Side-chain replacements in a nanobody directed at an ester cyclase

The starting design is a 113-residue nanobody (VHH) modelled against a largely helical surface of an ester cyclase from Rhodobacterales. All structures and binding outcomes described here come from computational prediction, and none has been measured. Residues are numbered sequentially along each chain, without an antibody numbering scheme.

Target sequence: MTNSELLQNFIQAVWINGDLGAVDQLFAPDAGADGLLPDMTLTPEDFKTMVMALLNLVQEPEISLVKMLEDEDWVAMMMRVRAQSQIGPDQISATGQIMARFKDGKIVEVYNHFDFLGLFQQLGLIPHEAVTLCLSGEPLG

Starting nanobody sequence: DVQLQASGGGSVQAGGSLRLSCVASQNNIEDYLFGWYRQVPGSQRERVALIYETNAAYAGSVEGRFTISRDNAKNSIYLQMNNLKPEDSAVYYCRARGKGQYWGQGTQVTVSS

Here is the predicted structure of the unmutated complex.
Amino acid sequence: MTNSELLQNFIQAVWINGDLGAVDQLFAPDAGADGLLPDMTLTPEDFKTMVMALLNLVQEPEISLVKMLEDEDWVAMMMRVRAQSQIGPDQISATGQIMARFKDGKIVEVYNHFDFLGLFQQLGLIPHEAVTLCLSGEPLG
Amino acid sequence: DVQLQASGGGSVQAGGSLRLSCVASQNNIEDYLFGWYRQVPGSQRERVALIYETNAAYAGSVEGRFTISRDNAKNSIYLQMNNLKPEDSAVYYCRARGKGQYWGQGTQVTVSS
């Protein structure tokens, strides 16, 4: 199984199927997830906690692959997530990127860039005008 | 292959309490993500609560009133429902997600005004 296939299967298992045990199977010892919280590397346990919190905010998530690139030990994946809001009637659409380095079929480091701002705006948790206000130099509340 | 048995439903006055139980009748499923869901006829199932290991999350409509917990030694998960409201009336289902996905049969909760 290629590193790209391992990453795709992991994303399906965890985010679509809710199989949080897959985190422990794919992450190498001492591996962590970067880019999900500012200036933090999440342990596998903290990552599973964050996954559960996000799965509680949406229903029926679907992930479509925009692009997958592989270079030696690295896999880069760009994806679009669609889901139903758990806290309102709206559909959610957001994009995300993952860069993961593999060794011996395990993730040894991973970097995430997911559109949490867009997600939380669509969920009604952040004002829709937040980015526009920040671009004009005005603080949010 | 995991069979889930939900129980503990019933009728209660508004402001009352009920405790739902869900027992896995086979296999130790410690790594499963458990949830309670509810459904009113004609609507889709709504996720009420999730638990993985010791971490729990709740729908906003029940936060502060409902508590999900698990007892791995008994292969069971629970939903403690306090300060019940008529809008909590539904059929409640437990669900296990992991290497497989399984649903329990429903248990009816009815809250009268």
């Amino acid at each position: 199984m290629t590193n790209s296939e391992l990453l795709q299967n992991f994303i399906q298992a965890v985010w679509i199927n809710g199989d949080l045990g897959a985190v422990d199977q794919l992450f190498a010892p001492d591996a962590g997830a970067d880019g999900l919280l500012p200036d933090m590397t999440l342990t596998p346990e903290d990552f599973k906690t964050m996954v559960m919190a996000l799965l509680n905010l949406v229903q029926e998530p679907e992930i479509s692959l925009v692009k997958m690139l592989e270079d030696e030990d690295w896999v880069a994946m760009m994806m679009r997530v669609r889901a139903q809001s758990q806290i309102g009637p709206d559909q959610i659409s957001a994009t995300g990127q993952i860069m993961a380095r593999f060794k011996d079929g395990k993730i040894v480091e991973v970097y995430n860039h997911f559109d949490f701002l867009g997600l939380f705006q669509q969920l009604g948790l952040i004002p829709h005008e937040a980015v526009t206000l920040c671009l004009s130099g005005e603080p949010l509340g | 292959d995991v069979q889930l048995q939900a129980s503990g439903g019933g009728s209660v006055q508004a402001g009352g309490s009920l405790r739902l139980s869900c027992v896995a009748s086979q296999n130790n499923i410690e790594d499963y993500l458990f949830g309670w869901y509810r459904q009113v006829p004609g609507s889709q199932r709504e996720r009420v609560a999730l638990i993985y290991e010791t971490n729990a999350a709740y729908a906003g409509s029940v936060e502060g009133r409902f508590t999900i917990s698990r007892d791995n030694a008994k292969n069971s998960i629970y939903l403690q429902m306090n300060n019940l409201k008529p809008e909590d009336s539904a059929v409640y289902y437990c669900r296990a997600r992991g290497k497989g996905q399984y649903w329990g049969q429903g248990t009816q909760v009815t809250v009268s005004s």

The nanobody's CDR2 lies along the target's helical stretch from Glu45 to Asn56, while Leu33 of CDR1 and Arg97 of CDR3 reach a second patch around target Gly18. Framework residue Arg47 hydrogen-bonds to the backbone of target Leu55 and Val58, and to Gln86. In CDR2, Glu53 forms a salt bridge with target Lys48 but also lies near the like charge of Glu45. Each trial is compared with the reference, the best design up to that point, which is initially this one.

Trial 1 combines L50I and Y52I in CDR2 and is predicted to be strongly deleterious. In the reference, the nanobody's Leu50 rests against target Asn56, and Tyr52 against target Leu20 and Lys48. The variant cannot be placed reliably, so its contacts are unknown. Isoleucine is shorter than tyrosine and may fail to span that surface, although either replacement could be responsible.

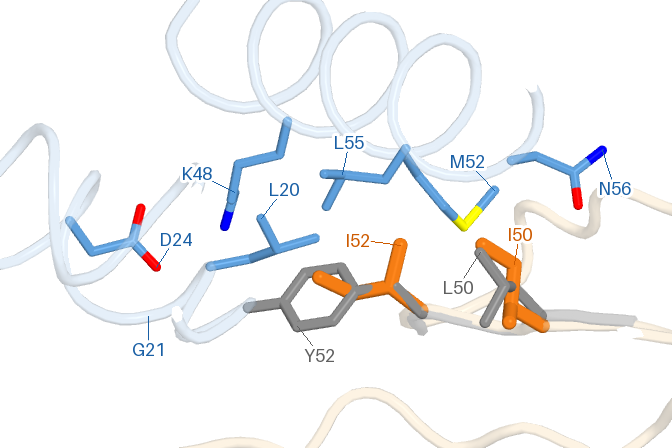
L50I and Y52I laid onto the earlier pose near target Leu20, Lys48, Met52 and Asn56, with old side chains gray, new ones orange and target residues blue. Each close-up shows one of several predicted models, with close polar atoms joined by dashes; a bond that most other predictions lack is treated as absent in the text.

The CDR2 replacement A57Q, in trial 2, is predicted to be neutral. Ala57 contacts target Asn56, and the longer glutamine keeps this contact while reaching target Met52. There appears to be room for a larger side chain, but filling it with a polar amide brings no evident gain. The reference is unchanged.

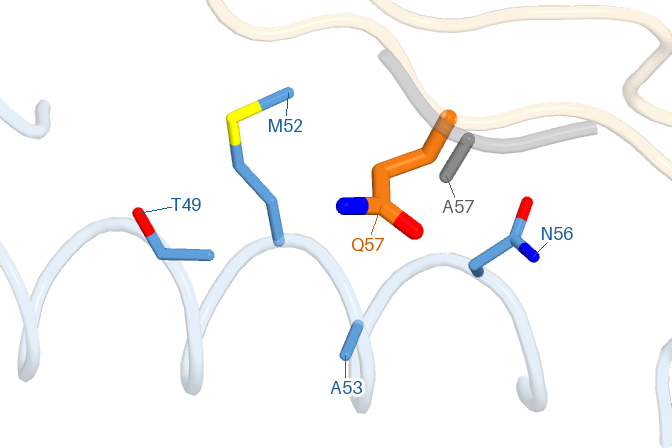
A57Q with target Thr49, Met52, Ala53 and Asn56.

Trial 3 introduces D31Y in CDR1, and the variant is far inferior by the score. Asp31 only grazes target Gly21, yet exchanging this small acid for an aromatic ring leaves no dependable binding mode. So faint a contact does not explain the loss.

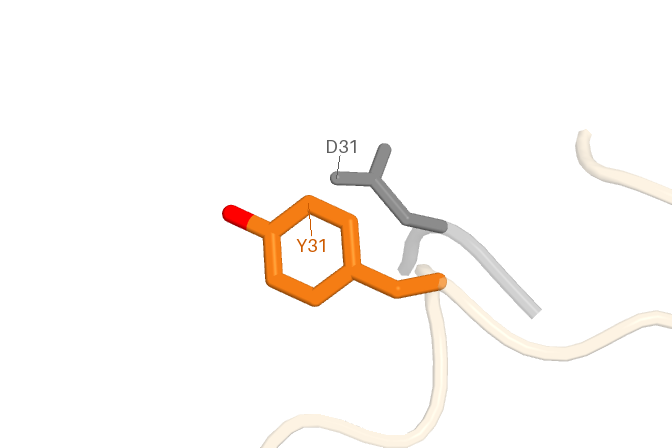
D31Y, with no target residue close enough to be drawn.

In trial 4, L33I with Y52L is predicted to be highly deleterious. The nanobody's Leu33 lies against target Gly18 and Met52, and Tyr52 covers target Leu20 and Lys48. Both new residues are hydrophobic, but the placement becomes uncertain. Hydrophobicity alone thus seems insufficient at one or both positions, where branching and reach may also matter.

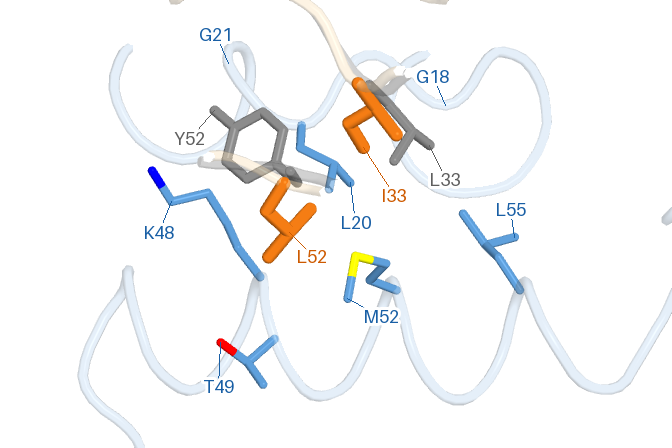
L33I and Y52L laid onto the earlier pose near target Gly18, Leu20, Lys48 and Met52.

G98H, tested in trial 5, gives a design that is inferior by the score. Gly98 in CDR3 has only a glancing contact with target Asp19, and the histidine variant has no well-defined orientation. Glycine takes little space and permits backbone angles that other residues resist, and the loop may depend on either property.

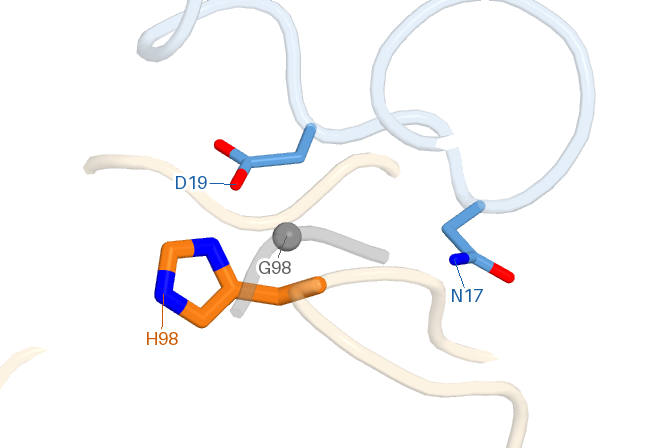
G98H beside target Asn17 and Asp19.

Trial 6 makes the single replacement L33P, which is predicted to be severely deleterious. Leucine's fit against target Gly18 and Met52 gives way to an unresolved complex. Proline shortens the side chain, removes a backbone hydrogen-bond donor and constrains the chain, so the damage could be to the interface or to the shape of CDR1.

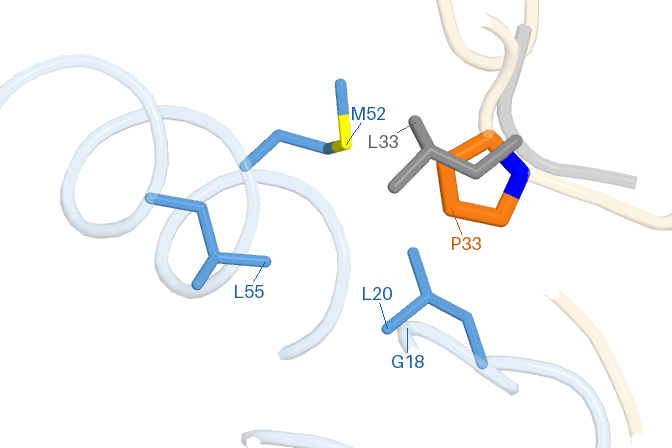
L33P with target Gly18, Leu20, Met52 and Leu55.

For trial 7 the replacement is K99T in CDR3, and it is predicted to be beneficial. Lys99 brushes target Asp19 and Gln25, whereas threonine brushes only Asp19. The lysine forms no salt bridge, so a compact neutral residue may give up little, but the contacts do not account for the gain. K99T is carried forward in the new reference.

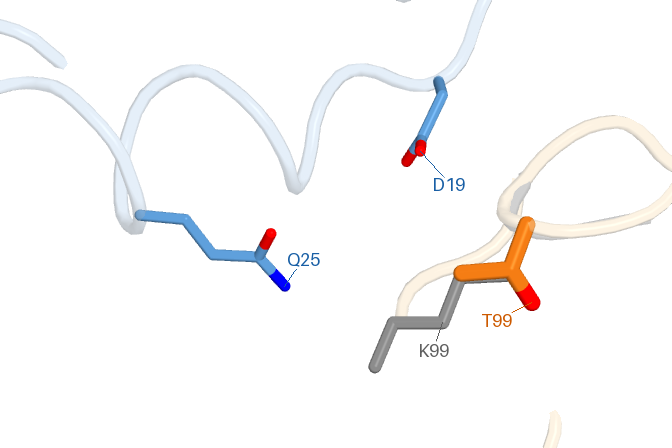
K99T near target Asp19 and Gln25.

Trial 8 tests Y58S in CDR2, which proves inferior by the score. Tyr58 hydrogen-bonds to target Asn56 through its backbone, a bond that serine could in principle keep. The variant nevertheless has no reliable placement, suggesting that the ring helps to hold this part of the nanobody in shape.

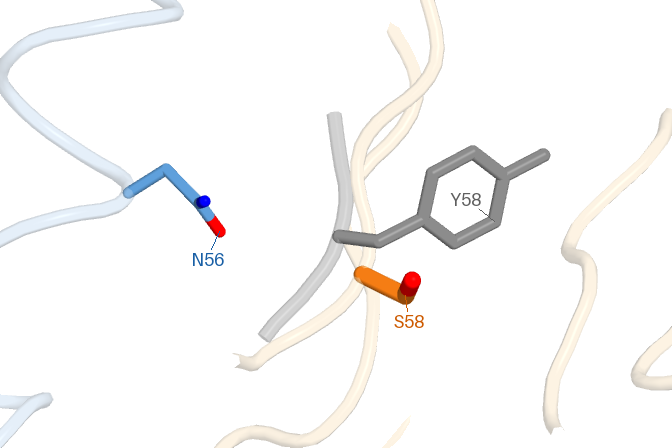
Y58S beside target Asn56.

The CDR3 pair R97W and G98Y, in trial 9, is predicted to be strongly deleterious. Arg97 hydrogen-bonds to the backbone of target Ile16 and Asn17 and lies against Asn17 and Gly18, while Gly98 skims Asn17 and Asp19. The variant's binding mode is undetermined. Two adjacent aromatic rings may be too bulky for this patch, though their effects cannot be separated.

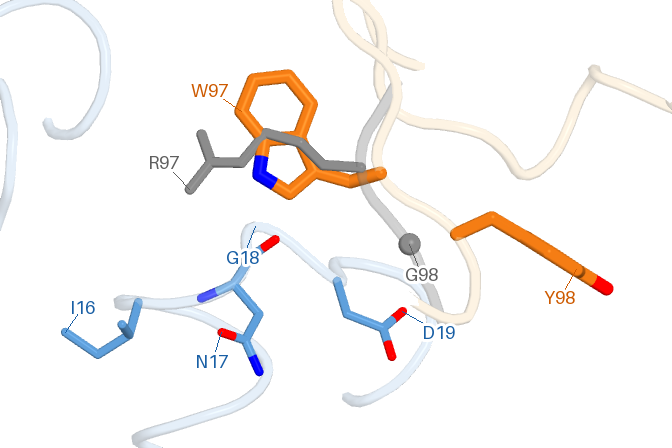
R97W and G98Y laid onto the earlier pose near target Ile16, Asn17, Gly18 and Asp19.

Trial 10 applies G98Q alone, with a result far inferior by the score. Glutamine is flexible and could hydrogen-bond to target Asn17 or Asp19, which the glycine only just reaches, yet no credible complex emerges. As with histidine, the difficulty may lie in adding a side chain at all.

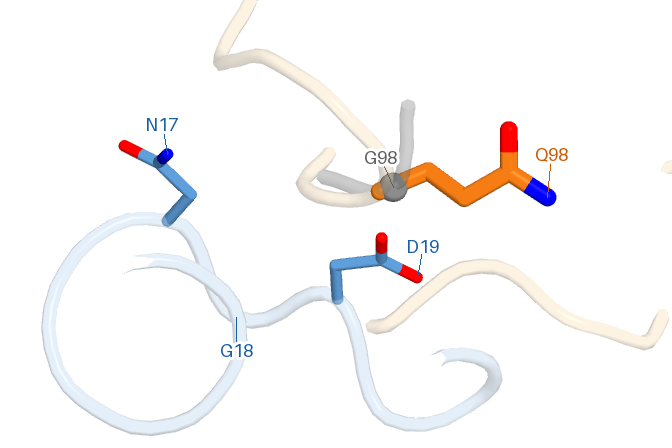
G98Q with target Asn17, Gly18 and Asp19.

In trial 11, G98R is predicted to be highly deleterious. A positive charge might seem a good partner for target Asp19, but the glycine's light contacts are exchanged for an uncertain placement. Any attraction apparently fails to offset the cost in space or loop geometry.

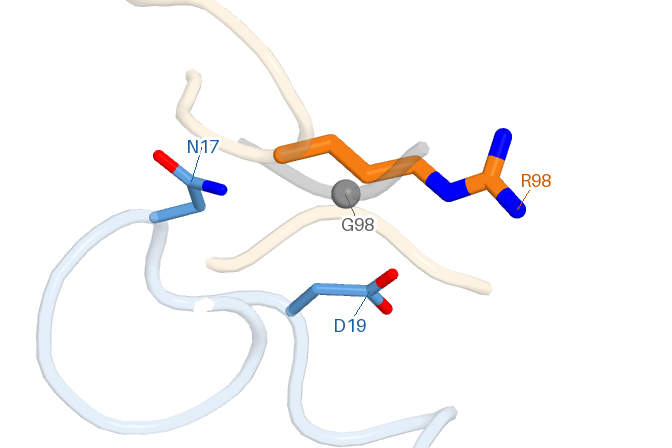
G98R beside target Asn17 and Asp19.

Trial 12 pairs L33G with R97I, and the variant falls far below the reference by the score. Glycine removes the side chain that meets target Gly18 and Met52, and isoleucine's side chain cannot donate the hydrogen bonds that Arg97 makes to the backbone of target Ile16 and Asn17. Either loss could explain why the nanobody no longer settles into a clear position.

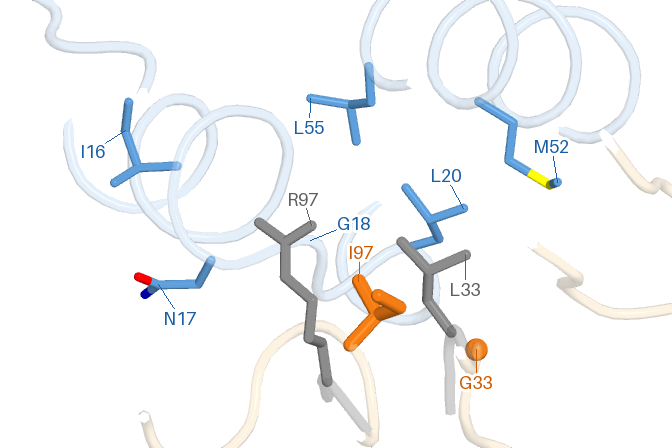
L33G and R97I laid onto the earlier pose near target Ile16, Asn17, Gly18 and Met52.

L33Y and Y52R together make up trial 13 and are predicted to be severely deleterious. In this reference, the nanobody's Leu33 and Tyr52 both touch target Met52, and Tyr52 also covers Leu20 and Lys48. The variant's contacts cannot be established. A ring at position 33 may crowd the shared surface, while arginine at position 52 would bring positive charge toward target Lys48.

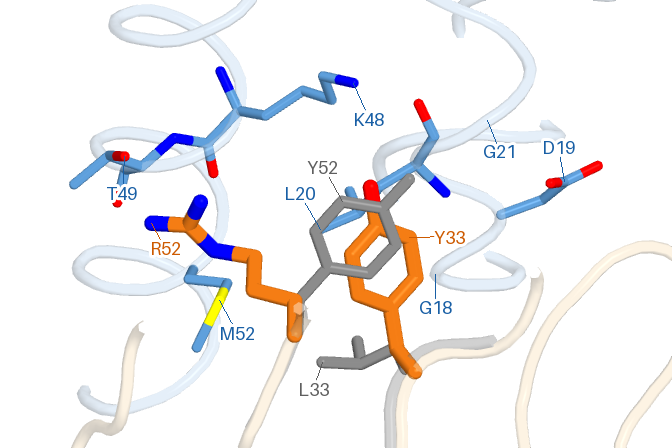
L33Y and Y52R laid onto the earlier pose near target Gly18, Leu20, Lys48 and Met52.

Trial 14 introduces G98E, which is far inferior by the score and yields no trustworthy complex. Glutamate could be repelled by target Asp19, next to the original glycine. However, neutral and positive side chains also fare poorly here, so a requirement for glycine's size or flexibility is the more consistent explanation.

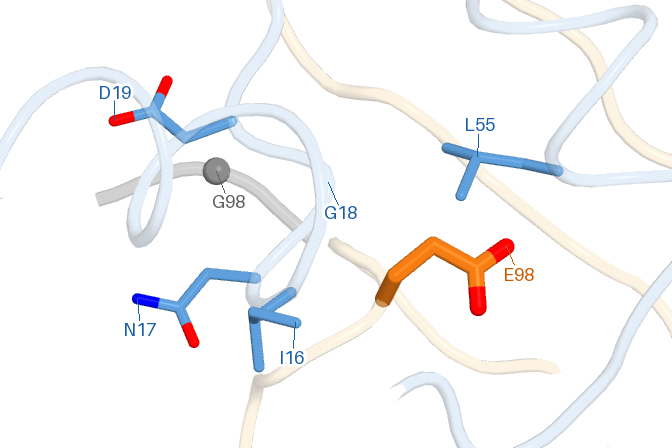
G98E laid onto the earlier pose near target Ile16, Asn17, Gly18, Asp19 and Leu55.

In trial 15, N55T accompanies G98D, and the pair is predicted to be strongly deleterious. Asn55 in CDR2 hydrogen-bonds to target Thr49, which the shorter threonine might not reach, but the placement is too uncertain to tell. Because replacing Gly98 is costly in every single-site test, this trial says little about position 55.

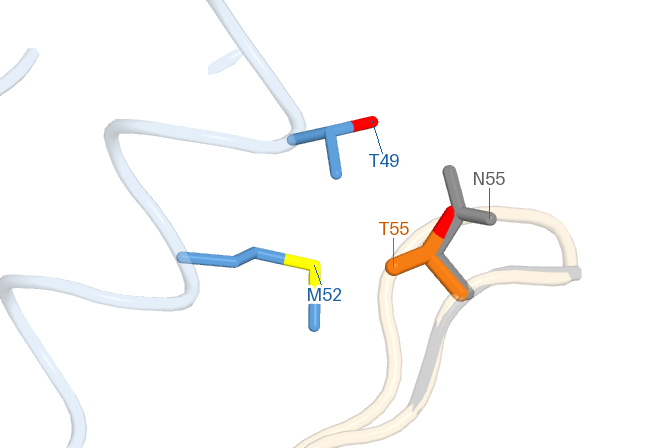
N55T laid onto the earlier pose near target Thr49 and Met52.

Trial 16 combines L50F and A57M in CDR2, giving a design superior by the score. In the reference, Leu50 contacts target Leu55 and Asn56, and phenylalanine adds Met52. Ala57 contacts only target Asn56, and methionine adds Met52 and Ala53. The larger nonpolar side chains plausibly cover the helix's hydrophobic face more fully.

There are losses elsewhere: the nanobody's Leu33 leaves target Gly18 and Met52, and Arg47 loses a hydrogen bond that it makes in the reference to the backbone of target Asn56. Methionine may suit this surface better than the glutamine of trial 2, but neither replacement is tested alone, so the credit belongs to the pair. Both enter the reference.

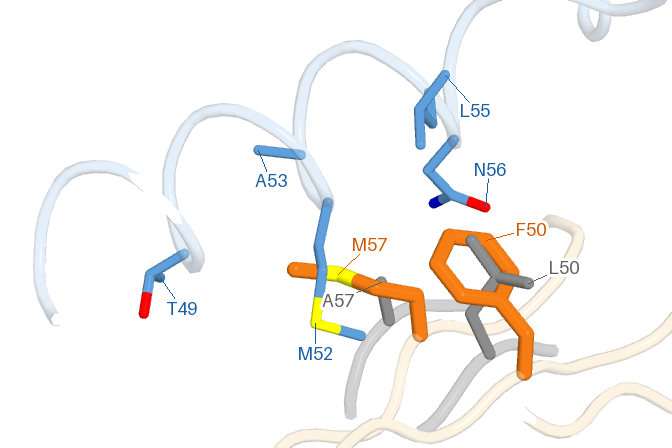
L50F and A57M with target Thr49, Met52, Ala53, Leu55 and Asn56.

The CDR3 replacement in trial 17 is R97Q, and it is predicted to be highly beneficial. Glutamine gives up arginine's hydrogen bond to the backbone of target Ile16, but keeps the one to Asn17 and still lies against Asn17 and Gly18. The nanobody's Asp31 also ceases to sit near the like charge of target Asp19. A shorter, neutral donor may fit this patch more comfortably, and reduced repulsion may help, although the contacts only partly explain so large a gain. R97Q is retained in the reference.

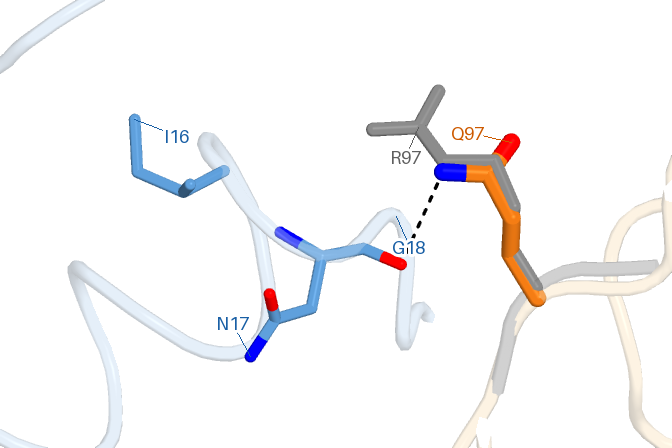
R97Q with target Ile16, Asn17 and Gly18.

Trial 18 joins Y52H to Q101L, and the result is far inferior by the score. In the reference, Tyr52 spans target Leu20, Lys48 and Met52, while Gln101 in CDR3 touches target Asn17 and hydrogen-bonds to its backbone. Histidine offers a smaller, more polar ring, and leucine has no side-chain donor. The variant cannot be oriented with any certainty, and either change could be the cause.

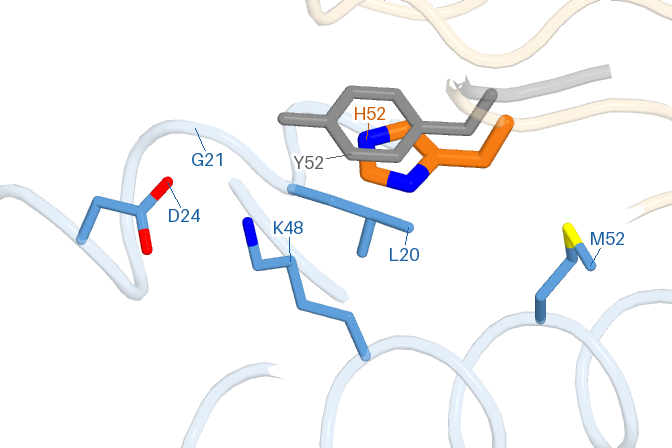
Y52H near target Leu20, Gly21, Asp24, Lys48 and Met52.

The best design overall is that of trial 17, which carries L50F, A57M, R97Q and K99T. It is far superior to the starting design by the score, and its interface is predicted with confidence.

Final nanobody sequence: DVQLQASGGGSVQAGGSLRLSCVASQNNIEDYLFGWYRQVPGSQRERVAFIYETNAMYAGSVEGRFTISRDNAKNSIYLQMNNLKPEDSAVYYCRAQGTGQYWGQGTQVTVSS

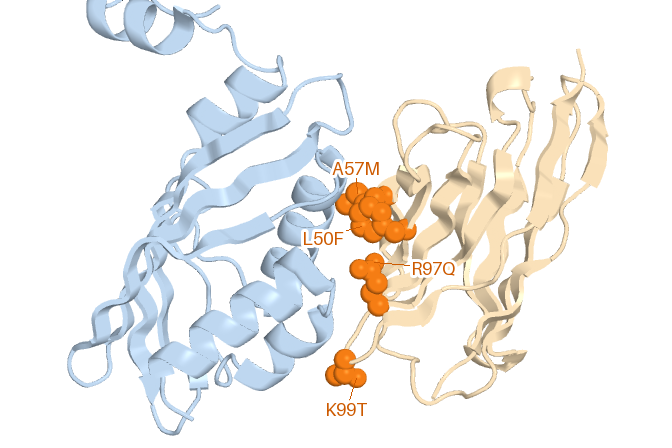
The whole final complex, with the target pale blue, the nanobody pale orange and the side chains that differ from the start as orange spheres.

On the target's helix around Met52, Ala53, Leu55 and Asn56, the predictions favor broad nonpolar coverage, supplied jointly by the nanobody's Phe50 and Met57. Tyr52 extends that coverage to target Leu20 and Lys48, and Leu33 now also rests on Leu20. Both are best kept, although Tyr52 is only ever replaced alongside another residue. At target Asn17 the predictions favor a neutral amide at position 97 that bonds to the backbone, as Gln101 also does, together with glycine at 98 and threonine in preference to lysine at 99.

The remaining modelled hydrogen bonds run from the nanobody's Asn55 to target Thr49, from the Tyr58 backbone to Asn56, from Arg47 to Leu55, Val58 and Gln86, and from Gln44 to Gln84. The nanobody's Asp31 and Glu53 lie near the like charges of target Asp24 and Glu45, but no trial shows that removing either acid helps. The predictions argue against adding a side chain at position 98, and against proline at 33, tyrosine at 31 and serine at 58.